# Editing a minibinder against PorC

The target was the bacterial pyruvate synthase subunit PorC.

Target sequence: MKMEIIMAGFGGQGIMLMGEILAHSAMLEGREVSWIPSYGPEMRGGTANCMVVISDKRIPSPIISSPDVLVAMNKPSMEKFTPMVKSGGIVILNKALIDERPARDNIKVIEVDATGIADELGNMRVANMVALGVLIGETGIVKPETVIKSIDYFLPAHRKNMMEINEKALKRGIAEVQK

Starting binder sequence: QEDERLVLTLYRPDEGGPSGILRQLKIFRNENNKYRVKVFDYNLDTGDPFELDDYEGLDLDEVHKIFREFIRRN

Predicted complex (target, then binder):
């Protein structure tokens, strides 16, 4: 099994954290994982992306040219990365910031109001966890309980009160694709 | 080496360092649930690694601390 995942959005949307938690979760489940954040000229535009490769075999490169899954948290990211997605691939869109569907008919598009759901939970900063929930719920690439454990590892000790809202956000994202 | 399996490779851009060099962290796990972490400067253009650190005999909690510190660089 091999899955190549691009996650992209604006800086401040927790794109890097989303990828870090996913990579950490896959490591805990005994997979080989590669994680690389955006670098060079791409970092200058106020945009962020990262690439996560999860595999049962050796990963020769962290760079993804044709992802299996794209998580796009804003419109510029959807426009930039959707053309790269494999035929039969999955595109997860934050509907709050993306008012159009991509002009491709050979992909599965999943729209989620990640920002709105996070706002309903009381903290817009957990929109990244809603999107991650959609990803793992749709793909089953890692177990929800493993992701919850990974979130706990990334929270500093004095911020443990944020664990509950992150868990809720993740579960809300999973629920979006179960029904 | 056969007792150790590479489970995670992390890359971090070096915005203040030499062009084309990334900091790379490789995490290995053995059958006893002990970990080894190697840190490199990695040349993206040539693929040449330069080893900086090698930590052996780590518990999972120690690995998580190194992981978190690696991605939280200033």
């Amino acid at each position: 099994m091999k899955m190549e995942i691009i996650m992209a959005g604006f800086g401040g949307q927790g794109i890097m954290l989303m990828g870090e938690i996913l990579a950490h979760s896959a490591m805990l489940e005994g997979r080989e994982v590669s994680w690389i954040p955006s670098y060079g000229p791409e970092m200058r535009g106020g945009t962020a992306n990262c690439m996560v490769v999860i595999s049962d075999k050796r990963i020769p490169s962290p760079i993804i040219s044709s992802p299996d899954v794209l998580v796009a948290m804003n419109k510029p990211s959807m426009e930039k990365f959707t053309p790269m997605v494999k035929s039969g691939g999955i595109v997860i869109l934050n509907k709050a910031l993306i008012d159009e569907r991509p002009a491709r008919d050979n992909i599965k598009v999943i729209e989620v109001d990640a920002t709105g759901i996070a706002d309903e939970l009381g903290n817009m900063r957990v929109a990244n966890m809603v999107a991650l929930g959609v990803l793992i719920g749709e793909t089953g690439i890692v177990k929800p309980e493993t992701v919850i454990k990974s979130i706990d590892y990334f929270l500093p000790a004095h911020r443990k009160n944020m664990m509950e809202i992150n868990e809720k956000a993740l579960k809300r994202g999973i629920a979006e694709v179960q029904k | 080496q056969e007792d150790e399996r590479l489970v995670l490779t992390l890359y971090r851009p070096d915005e203040g360092g030499p062009s084309g060099i990334l900091r790379q962290l490789k995490i290995f796990r053995n059958e006893n649930n002990k970990y080894r972490v190697k840190v490199f400067d990695y040349n993206l253009d040539t693929g040449d690694p330069f080893e900086l650190d090698d930590y052996e005999g780590l518990d999972l909690d120690e690995v998580h601390k190194i992981f978190r510190e690696f991605i939280r660089r200033n």

Every structure and binding effect here was computed, so each is a plausible estimate and none is a measurement.

## 1. R5K+R72V

We began with two of the binder's arginines. R5, in the first strand, hydrogen-bonded to the backbone of target G30, and R72, just past the helix, formed a salt bridge with target E20.

Predicted binding was weaker, and the variant could not be placed reliably on the target. Valine cannot form a salt bridge and lysine has fewer hydrogen-bond donors than arginine, so either edit could have been responsible.

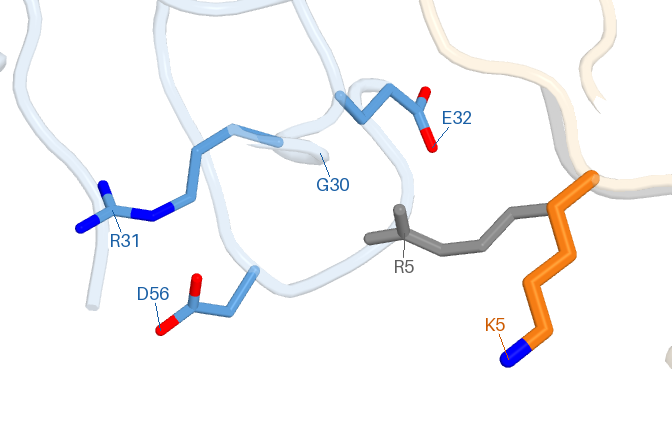
R5K near target G30, R31, E32 and D56, with the old side chain in gray, the new one in orange and target residues in blue. The close-ups each come from a single predicted structure, whose polar contacts are dashed; only those that persist from model to model count as bonds in the text.

## 2. E15A+R72F

Binder E15 sat in a loop without lasting target contact, while R72 paired with target E20.

This variant underperformed in silico, and its position was uncertain. Phenylalanine offers an acidic neighbor no countercharge, a plausible cost, though E15A was not tested separately.

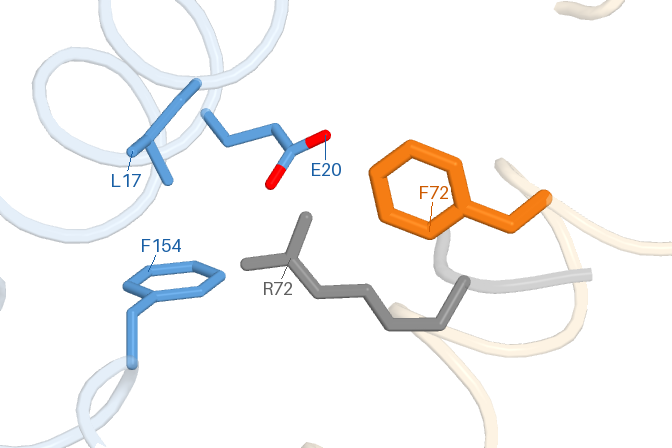
R72F beside target L17, E20 and F154.

## 3. L44D+R72K

Next came binder L44, a loop residue resting against target Y39, together with a conservative edit at the R72 salt bridge.

The predicted effect was negative, with no dependable binding mode. Lysine kept the charge but perhaps not the geometry, and aspartate probably made a poor partner for an aromatic ring. We could not separate the two.

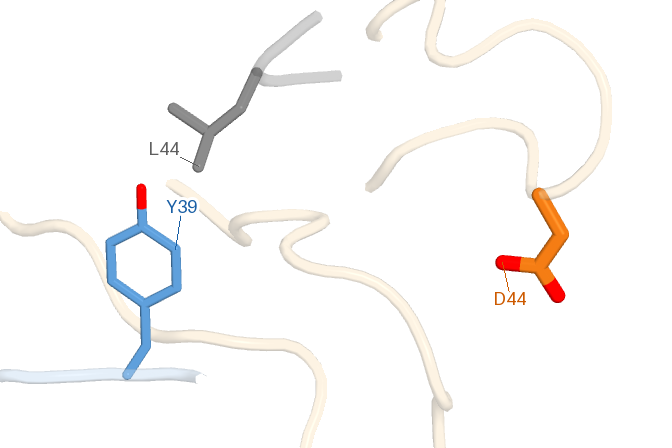
L44D near target Y39, with the variant laid onto the parent's pose.

## 4. L8I+Y11V

Both edits fell in the binder's first strand. L8 touched target M27 and V33, while Y11 paired its backbone with target W35 and lay against I36 and P62.

Predicted binding was much weaker, and no clear arrangement emerged. Both new residues generally suit strands, so lost packing, perhaps from removing the ring, seemed likelier than a disrupted backbone.

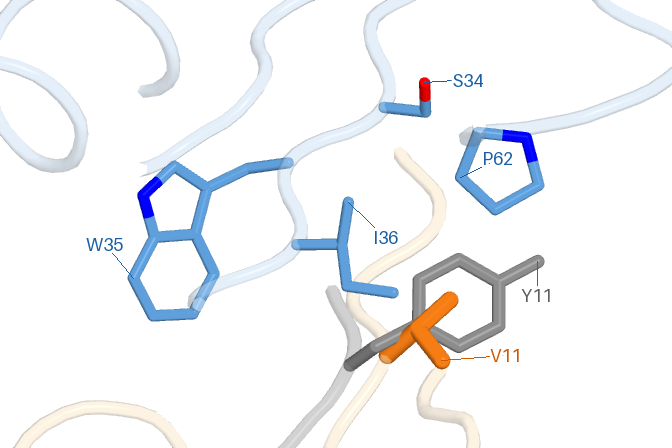
Y11V among target S34, W35, I36 and P62.

## 5. Y11F

This edit removed only the hydroxyl from binder Y11, keeping the ring that lay against target I36 and P62.

The variant underperformed badly in silico and had no trustworthy placement. The hydroxyl apparently mattered, although the parent's contacts showed no partner for it.

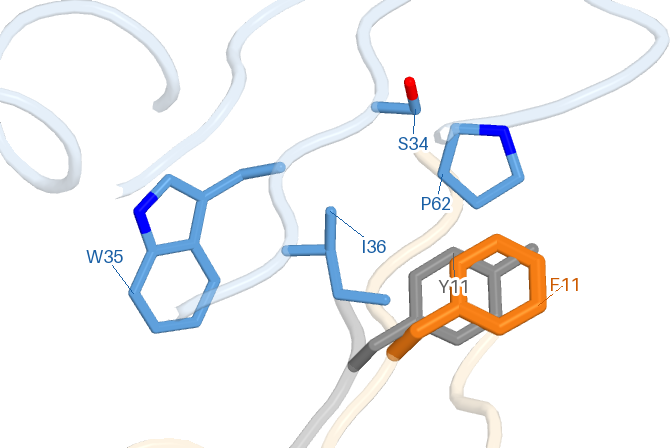
Y11F next to target S34, W35, I36 and P62.

## 6. L10M+Y11E

Binder L10 leaned on target W35, and its neighbor Y11 contacted W35, I36 and P62.

The pair was predicted to weaken binding greatly, leaving the complex poorly defined. Glutamate probably fitted badly against nonpolar I36 and P62, though the more flexible methionine may have contributed.

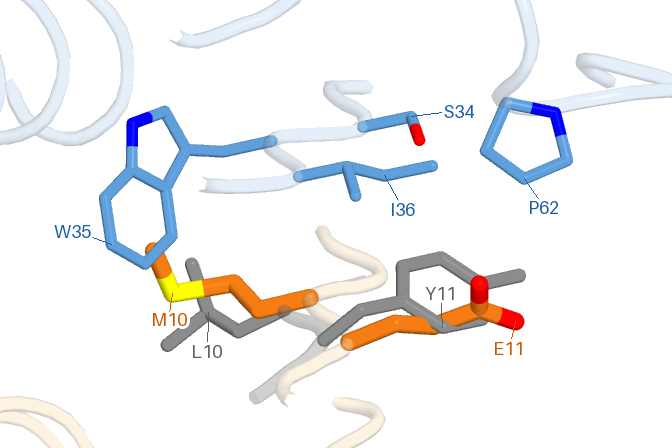
Y11E and L10M with target S34, W35, I36 and P62.

## 7. L44V

Here we had a single edit, shortening the binder's L44 where it met target Y39.

Predicted binding was weaker than the parent's, and the docking was uncertain. Since valine is also hydrophobic, the position probably needed leucine's reach, which would fit the aspartate result too.

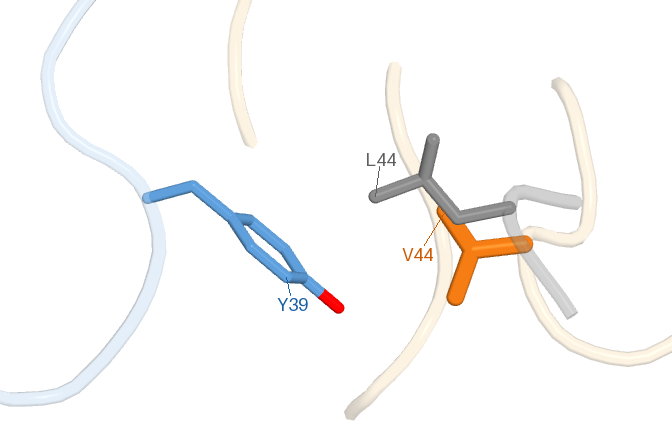
L44V opposite target Y39.

## 8. I71V

Now to the binder's helix, where I71 nestled against target E20, W35 and F154.

This variant outperformed the parent in silico. V71 kept E20 and W35 but let go of F154, and binder F67 gained contact with E20. One carbon fewer may have let the helix settle more comfortably. I71V was carried into the new parent.

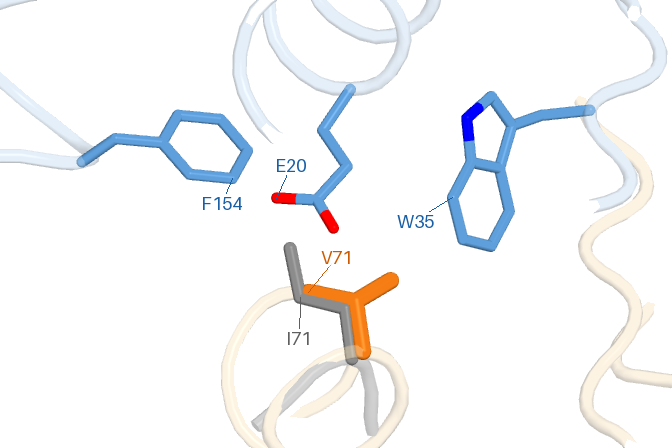
I71V amid target E20, W35 and F154.

## 9. V7A+H64S

Binder V7 touched target M27 and paired its backbone with V33. In the helix, H64 hydrogen-bonded to target H24 and pressed against H24 and Y153.

Together, the edits were predicted to strengthen binding. A7 kept the backbone pairing but lost M27, and S64 preserved the histidine's contacts. Elsewhere, binder L8 reached target A23, while L60 packed against target Y153 and D61 hydrogen-bonded to it. Smaller side chains may have allowed a closer approach, though neither edit could be credited alone. Both were kept.

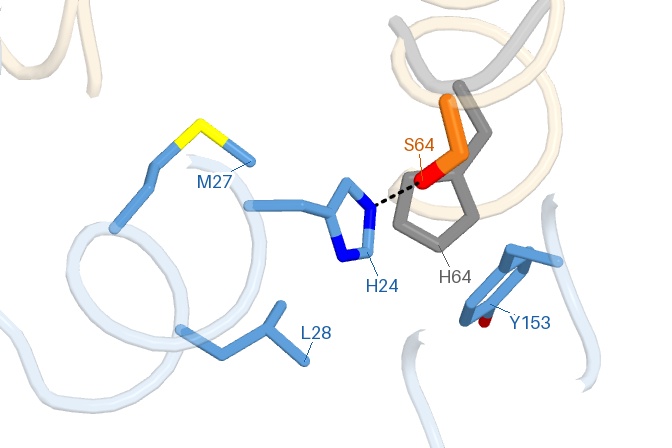
H64S with target H24, M27, L28 and Y153.

## 10. K65R+N74R

Neither binder K65, in the helix, nor the terminal N74 had a persistent target contact.

The predicted effect was neutral. The arginines found no steady partners either, so the added charge apparently had little to act on. The parent stayed.

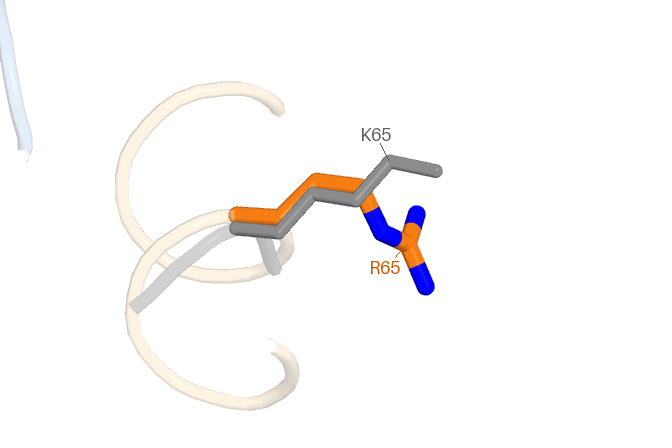
K65R, with no target residue close enough to draw.

## 11. L22M+N43D

Binder L22 and N43, in the second and third strands, made no regular contact with the parent's target surface.

Predicted binding was about the same. M22 reached target I36, D43 stayed out of contact, and binder R72 lost a hydrogen bond to the backbone of target F154. Gain and loss may have balanced, and neither edit was kept.

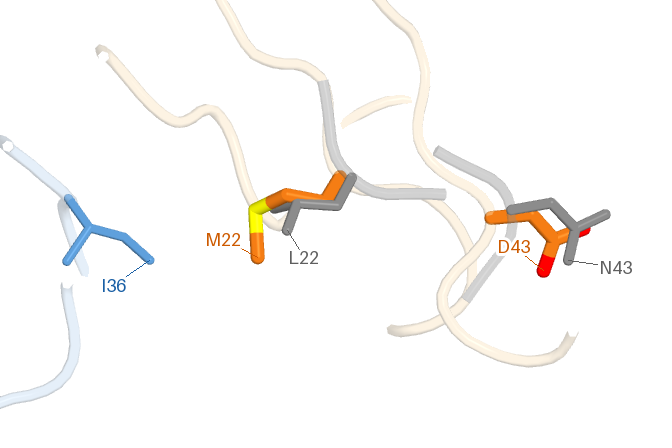
L22M and N43D, shown with target I36.

## 12. S19P+P49A

This variant put a proline at binder S19, in a loop, and removed P49 from the fourth strand. Neither residue had steadily touched the target.

The predicted effect was positive, yet the new residues made no lasting contacts to explain it. Proline can stiffen a loop, and alanine restores a backbone hydrogen-bond donor to a strand, so either might have steadied the fold. Both joined the parent.

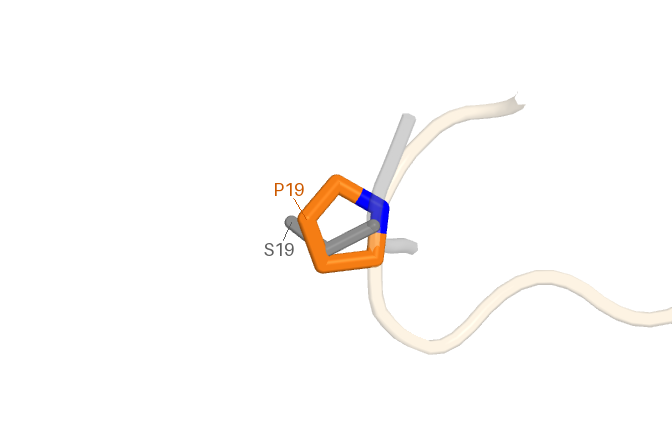
S19P, with no target residue near enough to be shown.

## 13. L8V

We returned to binder L8, which lay against target M27 and V33.

The variant matched the parent in silico. V8 held both contacts, suggesting that a smaller hydrophobic residue sufficed. Binder L10 lost target W35, while F67 gained target A23, and R72 gained F154 and a salt bridge with E20. The parent kept its leucine.

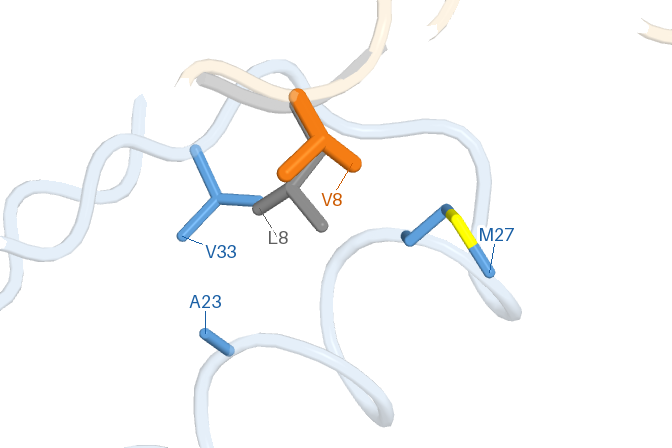
L8V beside target A23, M27 and V33.

## 14. Y11F+E51V

Binder Y11 still paired with target W35 and touched I36 and P62. E51, in the fourth strand, had no steady target partner.

The combination was predicted to weaken binding. F11 retained the tyrosine's contacts and V51 made none, so contacts did not explain the drop. It agreed with the earlier Y11F result, although E51V may have shared the cost. Neither edit was kept.

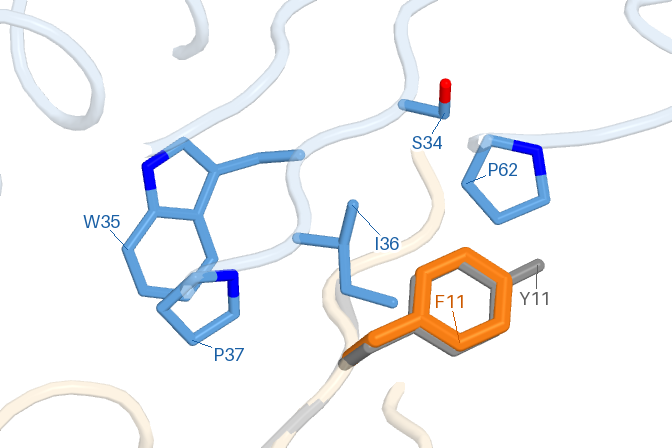
Y11F with target S34, W35, I36, P37 and P62.

## 15. D54V+R68K

Binder D54, in the fourth strand, was free of lasting target contact, and R68, in the helix, rested on target F154.

Predicted binding was essentially unchanged. K68 still lay on F154, suggesting that either long side chain could serve, and V54 made no contact. Binder L22 picked up target I36 and R72 formed a salt bridge with E20, without net benefit. The parent stayed.

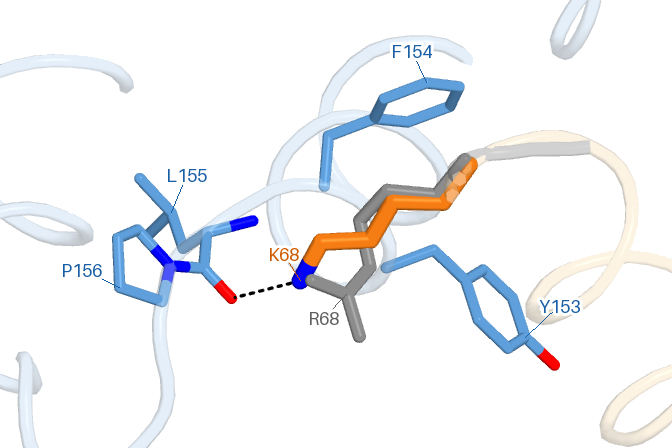
R68K near target Y153, F154, L155 and P156.

## What the predictions favored

The best design was variant 12, carrying V7A+S19P+P49A+H64S+I71V. It far outperformed the starting binder in silico, and its interface was modelled with confidence.

Final binder sequence: QEDERLALTLYRPDEGGPPGILRQLKIFRNENNKYRVKVFDYNLDTGDAFELDDYEGLDLDEVSKIFREFVRRN

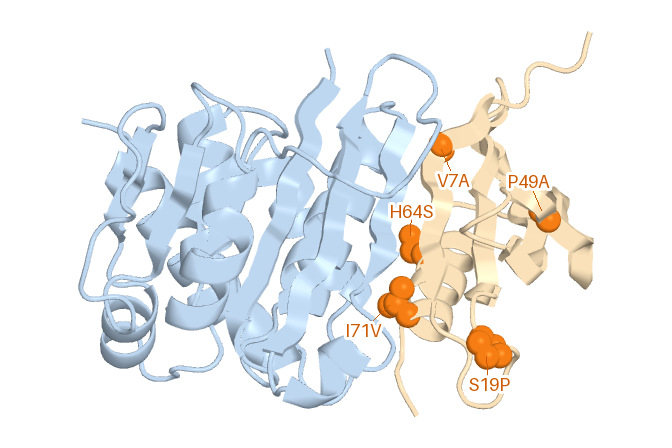
The final complex, with the target in pale blue, the binder in pale orange and side chains that differ from the start as orange spheres.

The predictions favored a binder strand pairing its backbone with target V33 and W35 through A7, T9 and Y11. Hydrophobic side chains supported it, with A7 touching target M27 in the final model, leucine or valine at binder position 8 against M27 and V33, and L10 on W35. Tyrosine was preferred at binder position 11, against target I36 and P62, and leucine at 44, against Y39, P62 and I63.

Along the binder's helix, they favored compact residues at two positions: valine at 71, against target E20 and W35, and serine at 64, hydrogen-bonding to target H24, though serine was tested only alongside V7A. Binder L60 and D61 engaged target Y153, the aromatic F67 covered E20, H24 and F154, and arginine or lysine at 68 lay on F154.

The edits to avoid, by these predictions, were replacing binder Y11, even with phenylalanine, and shortening L44 or making it acidic. Keeping R72 looked prudent, but it was never edited alone and had no steady contact in the final model. An added contact did not by itself ensure stronger predicted binding, whereas a closer fit and perhaps a steadier fold seemed to help.